# Changes to a minibinder against a Commensalibacter A/B barrel protein

The target is a stress-response A/B barrel domain-containing protein from Commensalibacter.

Target sequence: MAYVVTQVFSPKDKWKKVTKQIKEQILQRMIVNLSSLAGDNRVQLIAAGQIDGKIPRVVDFEFYVVWSVELSEMSKHITQHLRESEWNEYFEVVNIGGSALSIPQFADLVLADLDAE

Starting binder: SEELRRFAEREFERFLEAARRLPPPEYEKLKRAAEVPLRNLAGGSEEGIRIAMRGQANEAERLARELAQ

Predicted structure:
Amino acid sequence: MAYVVTQVFSPKDKWKKVTKQIKEQILQRMIVNLSSLAGDNRVQLIAAGQIDGKIPRVVDFEFYVVWSVELSEMSKHITQHLRESEWNEYFEVVNIGGSALSIPQFADLVLADLDAE
Amino acid sequence: SEELRRFAEREFERFLEAARRLPPPEYEKLKRAAEVPLRNLAGGSEEGIRIAMRGQANEAERLARELAQ
């Protein structure tokens, strides 16, 4: 059963203040970092993209990345990798993690939560 | 397109040249990372490809220098 980590990113003021030329240099290193993680055979990069601001009740972040791992403890590898990188220096990053459920499992989960209190 | 693919392949060759002196474990790790941007070029520009690929070659050069000491 897969474990899924979704990360959302928003630029900090530090990122906004650097020139385009310097942003390109930093981004080259940040992409090396991201690619190193995506090339690890224990981790699968599912998607990376821009958060669509036109969707109702959108989160107030700019970019997202979605990862899949077979073992939930590998989620720490993903989050620690980013925390220790220039991504964390220039971007605010929020992690959302959880097991990928089948639709019946998800229905069971939602029903059980409705029965709580 | 074919033009962007050829450009990306030329950038990847720069990575391979930079990485040729790395010990096998380091070479294989960096090669797997460097192949990530090549897996899907759709919708990318030359600038995006350059940013994604030039860092890979630069990292290989940096690591090679570090290990040679």

All structures and binding changes described here are a model's predictions, not experimental observations.

## Mutant 1: Gln56 to Phe

Changing Gln56 to Phe, in the binder's third helix, increases predicted affinity. Gln56 lies against target Val32 and hydrogen-bonds to target Ser35. Phe gives up that bond but rests on both residues, suggesting that a broad nonpolar face suits this patch better than an amide. Binder Pro37 also replaces Ala33 as a contact for target Ser35. This mutant becomes the working design.

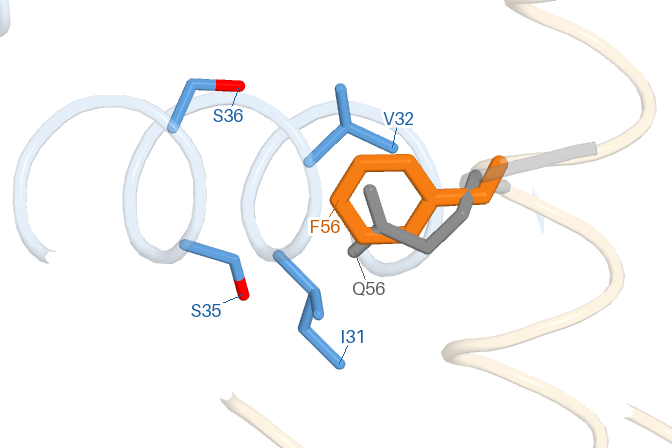
Gln56 to Phe beside target Ile31, Val32, Ser35 and Ser36, with the old side chain gray, the new one orange and target residues blue. Each close-up shows one of several predicted models, with close polar atoms joined by dashes; a bond that most other predictions lack is treated as absent in the text.

## Mutant 2: Ala33 to Met

Ala33 to Met, in the second helix, is disfavored by the calculation. Both side chains touch target Ser36, so the extra length brings no new partner and may be hard to accommodate. Ala33 stays.

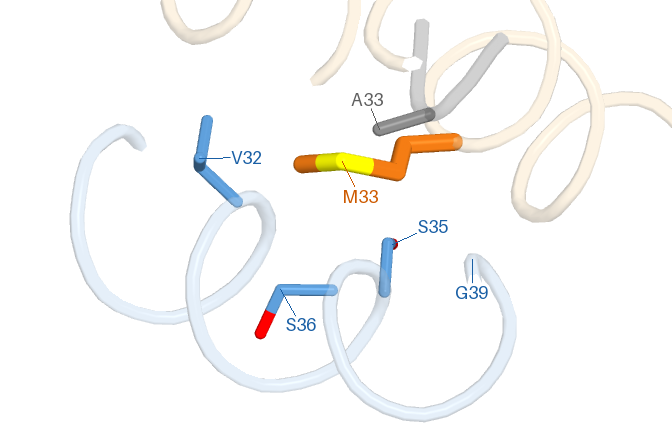
Ala33 to Met near target Val32, Ser35, Ser36 and Gly39.

## Mutant 3: Asn58 to Glu

Asn58 to Glu, in the third helix, leaves predicted affinity essentially unchanged. Asn hydrogen-bonds to target Gln28, whereas Glu finds no lasting partner, so the bond appears to contribute little. The working design keeps Asn58.

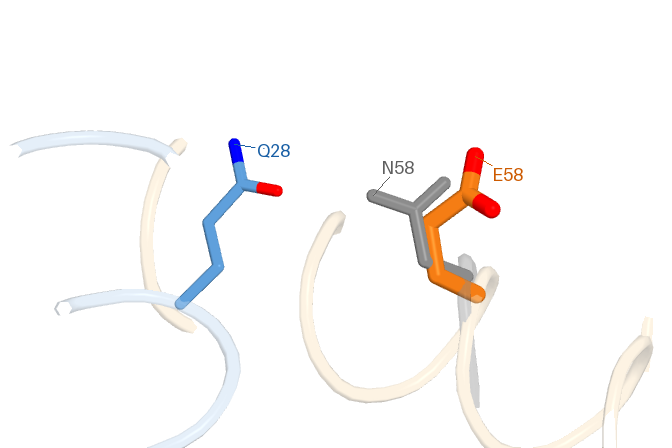
Asn58 to Glu near target Gln28.

## Mutant 4: Ala34 to Gly

With Ala34 changed to Gly in the second helix, the binder is more likely to bind, by the model. Neither residue holds a contact with the target, but others shift. Binder Ala33 regains target Ser35 as Pro37 leaves it, binder Ile51 reaches target Glu24, and Asn58 loses its hydrogen bond. Removing the methyl group may let the helices settle differently. Gly34 joins Phe56 in the working design.

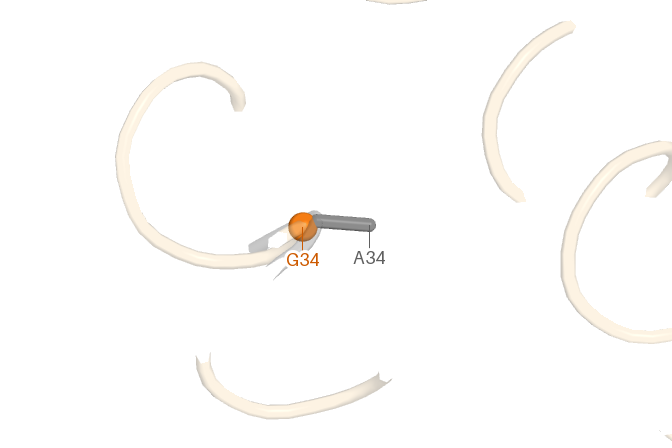
Ala34 to Gly, with no target residue close enough to draw.

## Mutant 5: Ala42 to Glu

Ala42 to Glu is predicted to impair binding severely. This position, in the loop between the second and third helices, has no stable target contact with either side chain, so the contacts do not explain the loss. Ala42 is retained.

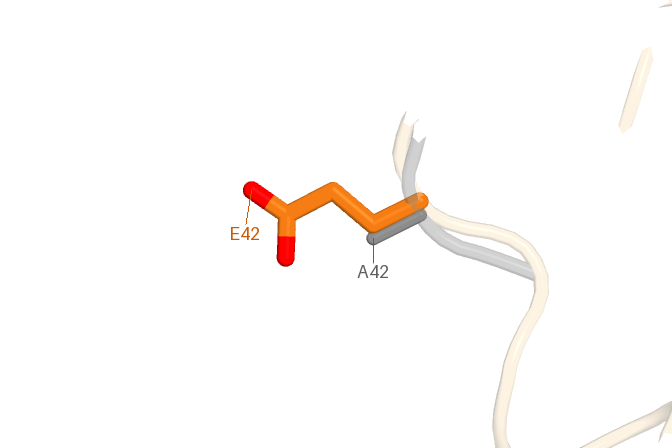
Ala42 to Glu, with no target residue nearby.

## Mutant 6: Ile49 to Met

Predicted affinity decreases sharply when Ile49, in the third helix, becomes Met. Neither side chain engages the target. Elsewhere, binder Ala33 loses target Ser35 and binder Ile51 loses target Glu24, while the Asn58 hydrogen bond returns. Ile49 may help position the helices from within the binder, and it stays.

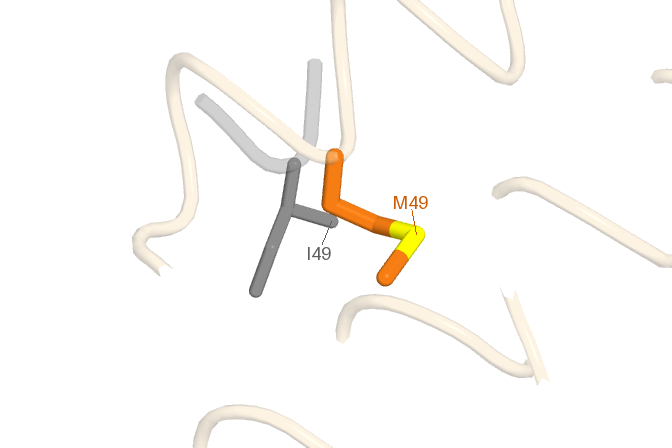
Ile49 to Met, with no target residue in range.

## Mutant 7: Arg32 to Gly

Arg32 to Gly, in the second helix, makes the binder less likely to bind, by the model. Arg only grazes target Gly39, and Gly makes no lasting contact. The contact shifts seen with Gly34 also reverse, including the loss of binder Ala33 from target Ser35 and binder Ile51 from target Glu24. A second glycine so close by may loosen the helix. Arg32 remains.

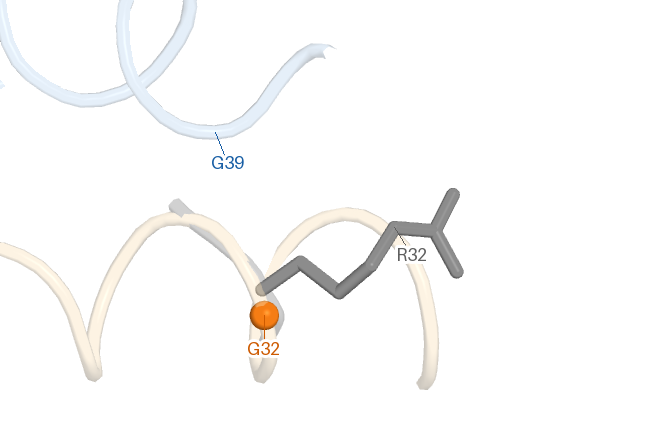
Arg32 to Gly near target Gly39.

## Mutant 8: Phe56 to Lys

The calculation strongly disfavors Phe56 to Lys. Phe covers target Val32 and Ser35, but with Lys the model cannot place the binder reliably. Both Gln and Lys fare worse than Phe here, consistent with a patch that prefers a nonpolar ring to a polar or charged tip. Phe56 is kept.

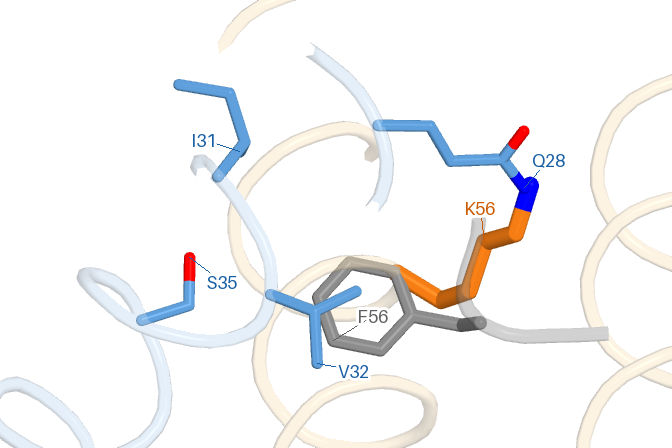
Phe56 to Lys beside target Gln28, Ile31, Val32 and Ser35.

## Mutant 9: Ile49 to Phe

Ile49 to Phe causes a large decrease in predicted affinity. The position still has no steady partner on the target. As with Met, binder Ala33 leaves target Ser35 and Asn58 bonds to target Gln28. Both replacements are hydrophobic, so the compact, branched shape of Ile probably matters. The working design is unchanged.

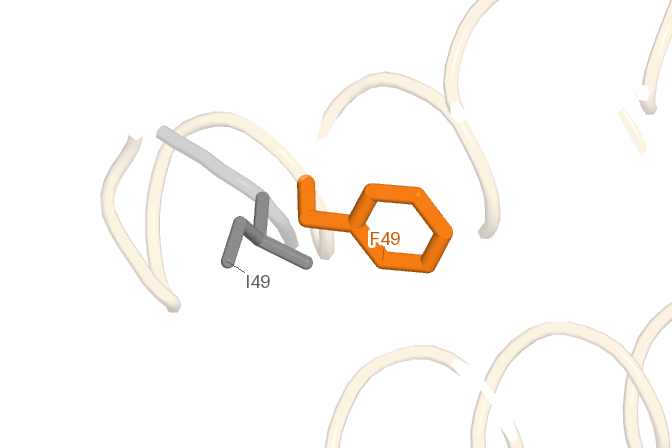
Ile49 to Phe, with no target residue close enough to show.

## Mutant 10: Glu59 to Arg

Glu59 to Arg, in the third helix, makes the binder much less likely to bind, by the model. Glu lies against target Val32 without forming a salt bridge to the target, and the Arg mutant has no dependable docking position. Reversed charge or added length could be responsible. Glu59 stays.

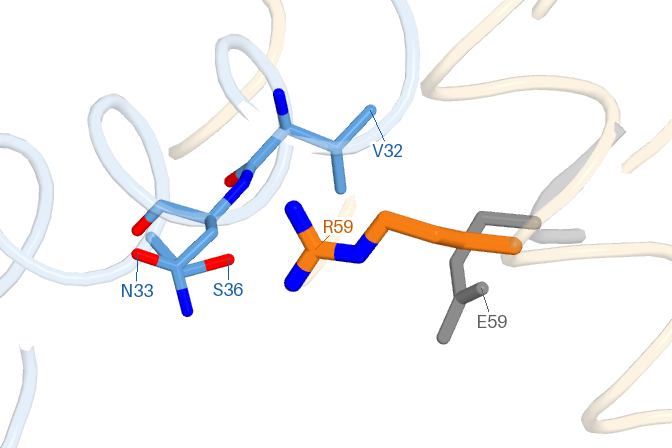
Glu59 to Arg, overlaid on the working design's pose, near target Val32, Asn33 and Ser36.

## Mutant 11: Ala33 to His, Arg39 to Trp, Gly55 to Ser

Together, Ala33 to His, Arg39 to Trp and Gly55 to Ser are predicted to impair binding greatly. In the working design, Ala33 sits on target Ser35 and Ser36, Arg39 holds no target contact, and Gly55 brushes target Gln28 and Val32. The mutant's placement is uncertain. Enlarging two small interface residues may cause crowding, but no single change can be blamed. None is kept.

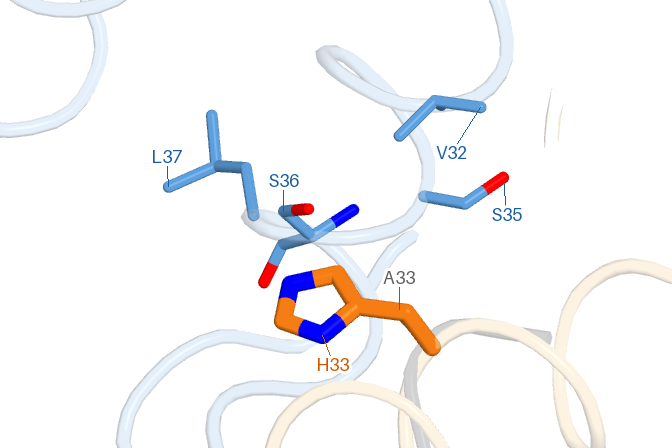
Ala33 to His, overlaid on the working design's pose, near target Val32, Ser35, Ser36 and Leu37.

## Mutant 12: Glu59 to Lys

Predicted affinity decreases steeply with Glu59 to Lys. Where Glu rests on target Val32, Lys leaves the model unable to settle on a complex, just as Arg does. A long, positively charged side chain appears unsuitable here, though the contacts do not show why. Glu59 remains.

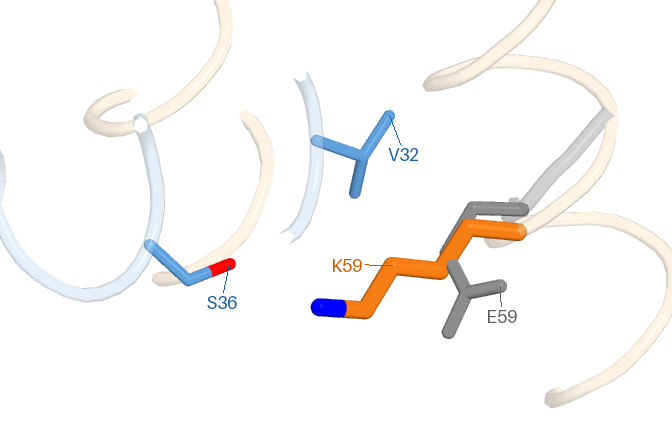
Glu59 to Lys, overlaid on the working design's pose, near target Val32 and Ser36.

## Mutant 13: Ile51 to Met, Ala52 to Phe, Glu59 to Met

The combination of Ile51 to Met, Ala52 to Phe and Glu59 to Met is heavily disfavored by the calculation. These third-helix positions all meet the target: Ile51 at Glu24, Leu27 and Gln28, Ala52 lightly at Ile31, and Glu59 at Val32. The mutant yields no trustworthy complex. Added hydrophobic bulk may spoil the fit, although the three effects cannot be separated. All are dropped.

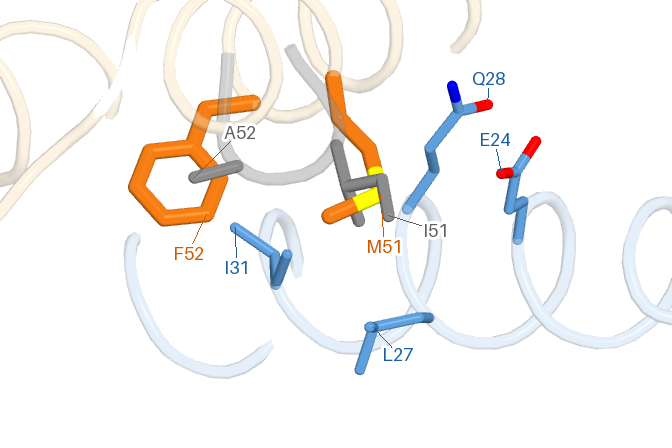
Ile51 to Met and Ala52 to Phe near target Glu24, Leu27, Gln28 and Ile31.

## Mutant 14: Ala33 to Val

Ala33 to Val is predicted to impair binding substantially. Val touches the same target residues as Ala, Ser35 and Ser36. Its branched side chain may fit poorly between the helices, and like Met it suggests there is little room beyond a methyl group. Ala33 is retained.

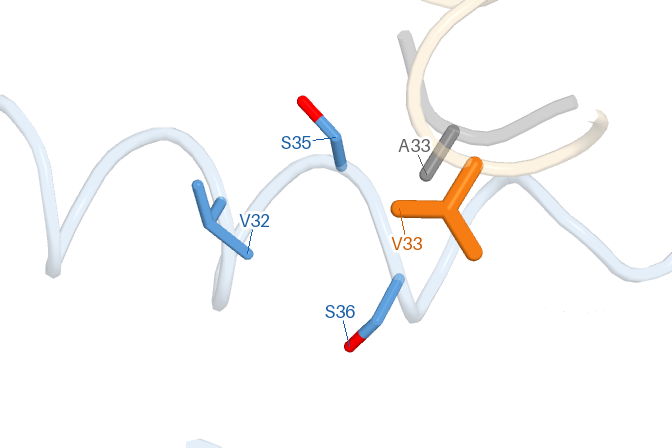
Ala33 to Val beside target Val32, Ser35 and Ser36.

## Mutant 15: Ala18 to Ile, Glu46 to Pro, Glu47 to Ser

With Ala18 to Ile, Glu46 to Pro and Glu47 to Ser, predicted affinity increases. Positions 18, in the first helix, and 46, early in the third, have no steady target contact before or after. Glu47 forms a salt bridge with target Lys20 but also lies near the like-charged target Glu24, and Ser makes neither interaction.

Relieving that repulsion may outweigh losing the bridge. Pro could also steady the start of its helix, and Ile could improve internal packing, so the credit cannot be assigned. All three changes enter the working design.

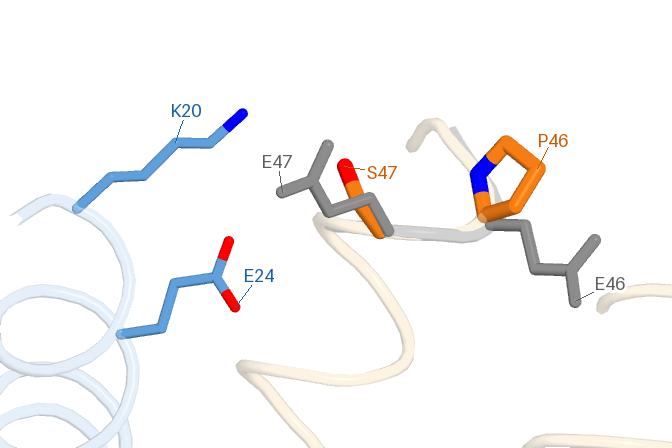
Glu47 to Ser and Glu46 to Pro, with target Lys20 and Glu24.

## Mutant 16: Ala33 to Met

In the updated working design, Ala33 to Met is strongly disfavored by the calculation. Met keeps the contacts with target Ser35 and Ser36, and binder Arg32 gains a hydrogen bond to the backbone of target Gly39. That bond apparently cannot offset the larger side chain. Ala33 stays.

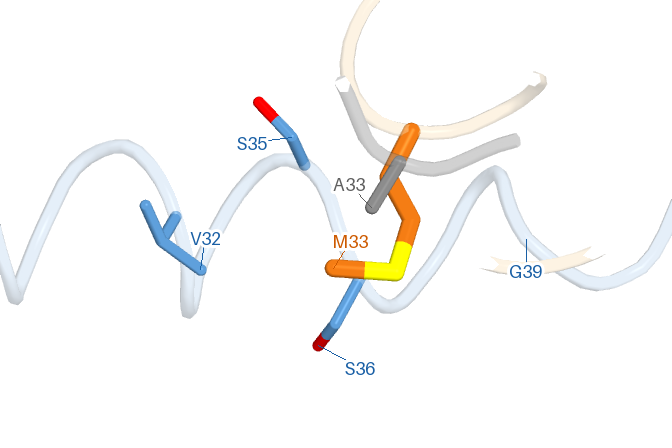
Ala33 to Met near target Val32, Ser35, Ser36 and Gly39.

## Mutant 17: Glu9 to Asp, Val36 to Gln, Gly43 to Leu

Changing Glu9 to Asp, Val36 to Gln and Gly43 to Leu makes the binder far less likely to bind, by the model. Positions 9, in the first helix, and 43, in the loop, stay free of lasting target contacts. Val36, in the second helix, touches target Ser35 and Ala38, while Gln keeps only Ala38. Binder Ala33 also loses Ser35, although Arg32 and Asn58 gain hydrogen bonds to the target.

Poorer coverage of target Ser35 is one possible cause, and a loop strained by losing its glycine is another. None of the changes is carried forward.

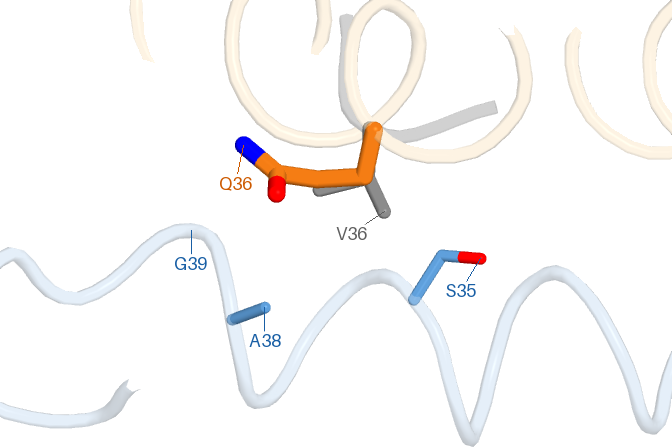
Val36 to Gln beside target Ser35, Ala38 and Gly39.

## Mutant 18: Val36 to Ala, Arg50 to His, Gly55 to Leu

Val36 to Ala, Arg50 to His and Gly55 to Leu together bring a large decrease in predicted affinity. Beforehand, Val36 rests on target Ser35 and Ala38, Arg50 skims target Glu24, and Gly55 lies just within reach of target Gln28 and Val32. Afterward, the model finds no reliable arrangement. Ala may leave a gap and Leu may crowd the target, but neither is tested alone. The working design stands.

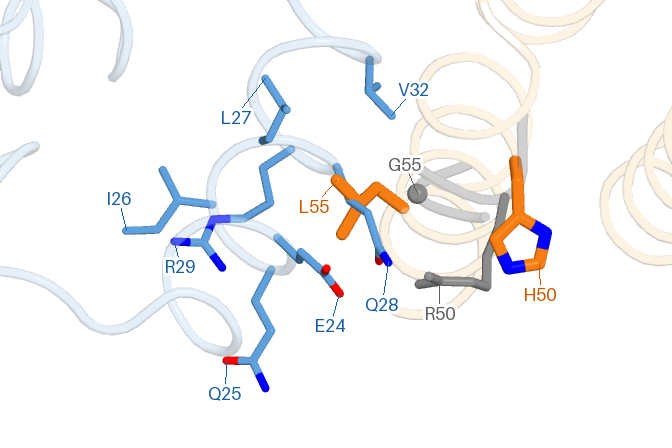
Gly55 to Leu and Arg50 to His, overlaid on the working design's pose, near target residues including Glu24, Leu27, Gln28 and Val32.

## The resulting design

The best design is mutant 15, which carries Ala18 to Ile, Ala34 to Gly, Glu46 to Pro, Glu47 to Ser and Gln56 to Phe. Its predicted affinity is far higher than that of the starting binder, and the model is confident in its interface.

Final binder: SEELRRFAEREFERFLEIARRLPPPEYEKLKRAGEVPLRNLAGGSPSGIRIAMRGFANEAERLARELAQ

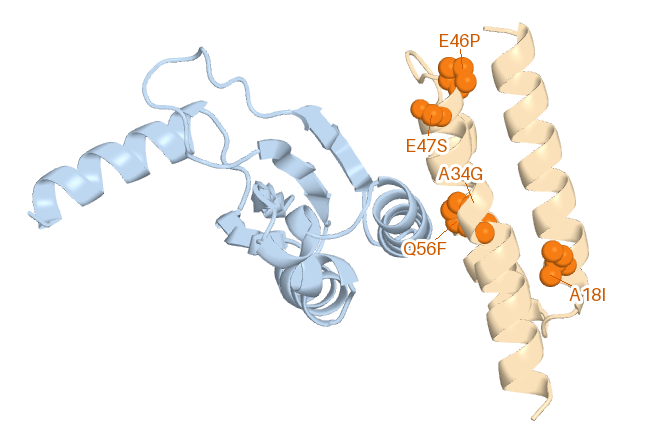
The final complex, with the target pale blue, the binder pale orange and side chains that differ from the start as orange spheres.

## What this target wants

The predictions favor close, largely nonpolar contact with the target's helical surface from Glu24 to Gly39. On the binder's second helix, a small Ala33 fits against target Ser35 and Ser36, and Val36 covers target Ser35 and Ala38. On the third, Ile51 meets target Glu24, Leu27 and Gln28, aromatic Phe56 covers target Val32 and Ser35, and Glu59 adjoins target Val32. The preferences at binder positions 36 and 51, like that for Gly55, rest only on combined changes.

Away from direct contact, the calculation favors Gly34 and keeping Arg32, Ala42 and Ile49 in the binder. Removing the negative charge at binder position 47, near target Glu24, is favored as part of a group with Ile18 and Pro46.

The predictions argue against larger side chains at binder position 33, positive charge at 56 or 59, and Met or Phe at 49. They also give little reason to trade close packing for extra hydrogen bonds, which appear in several disfavored mutants.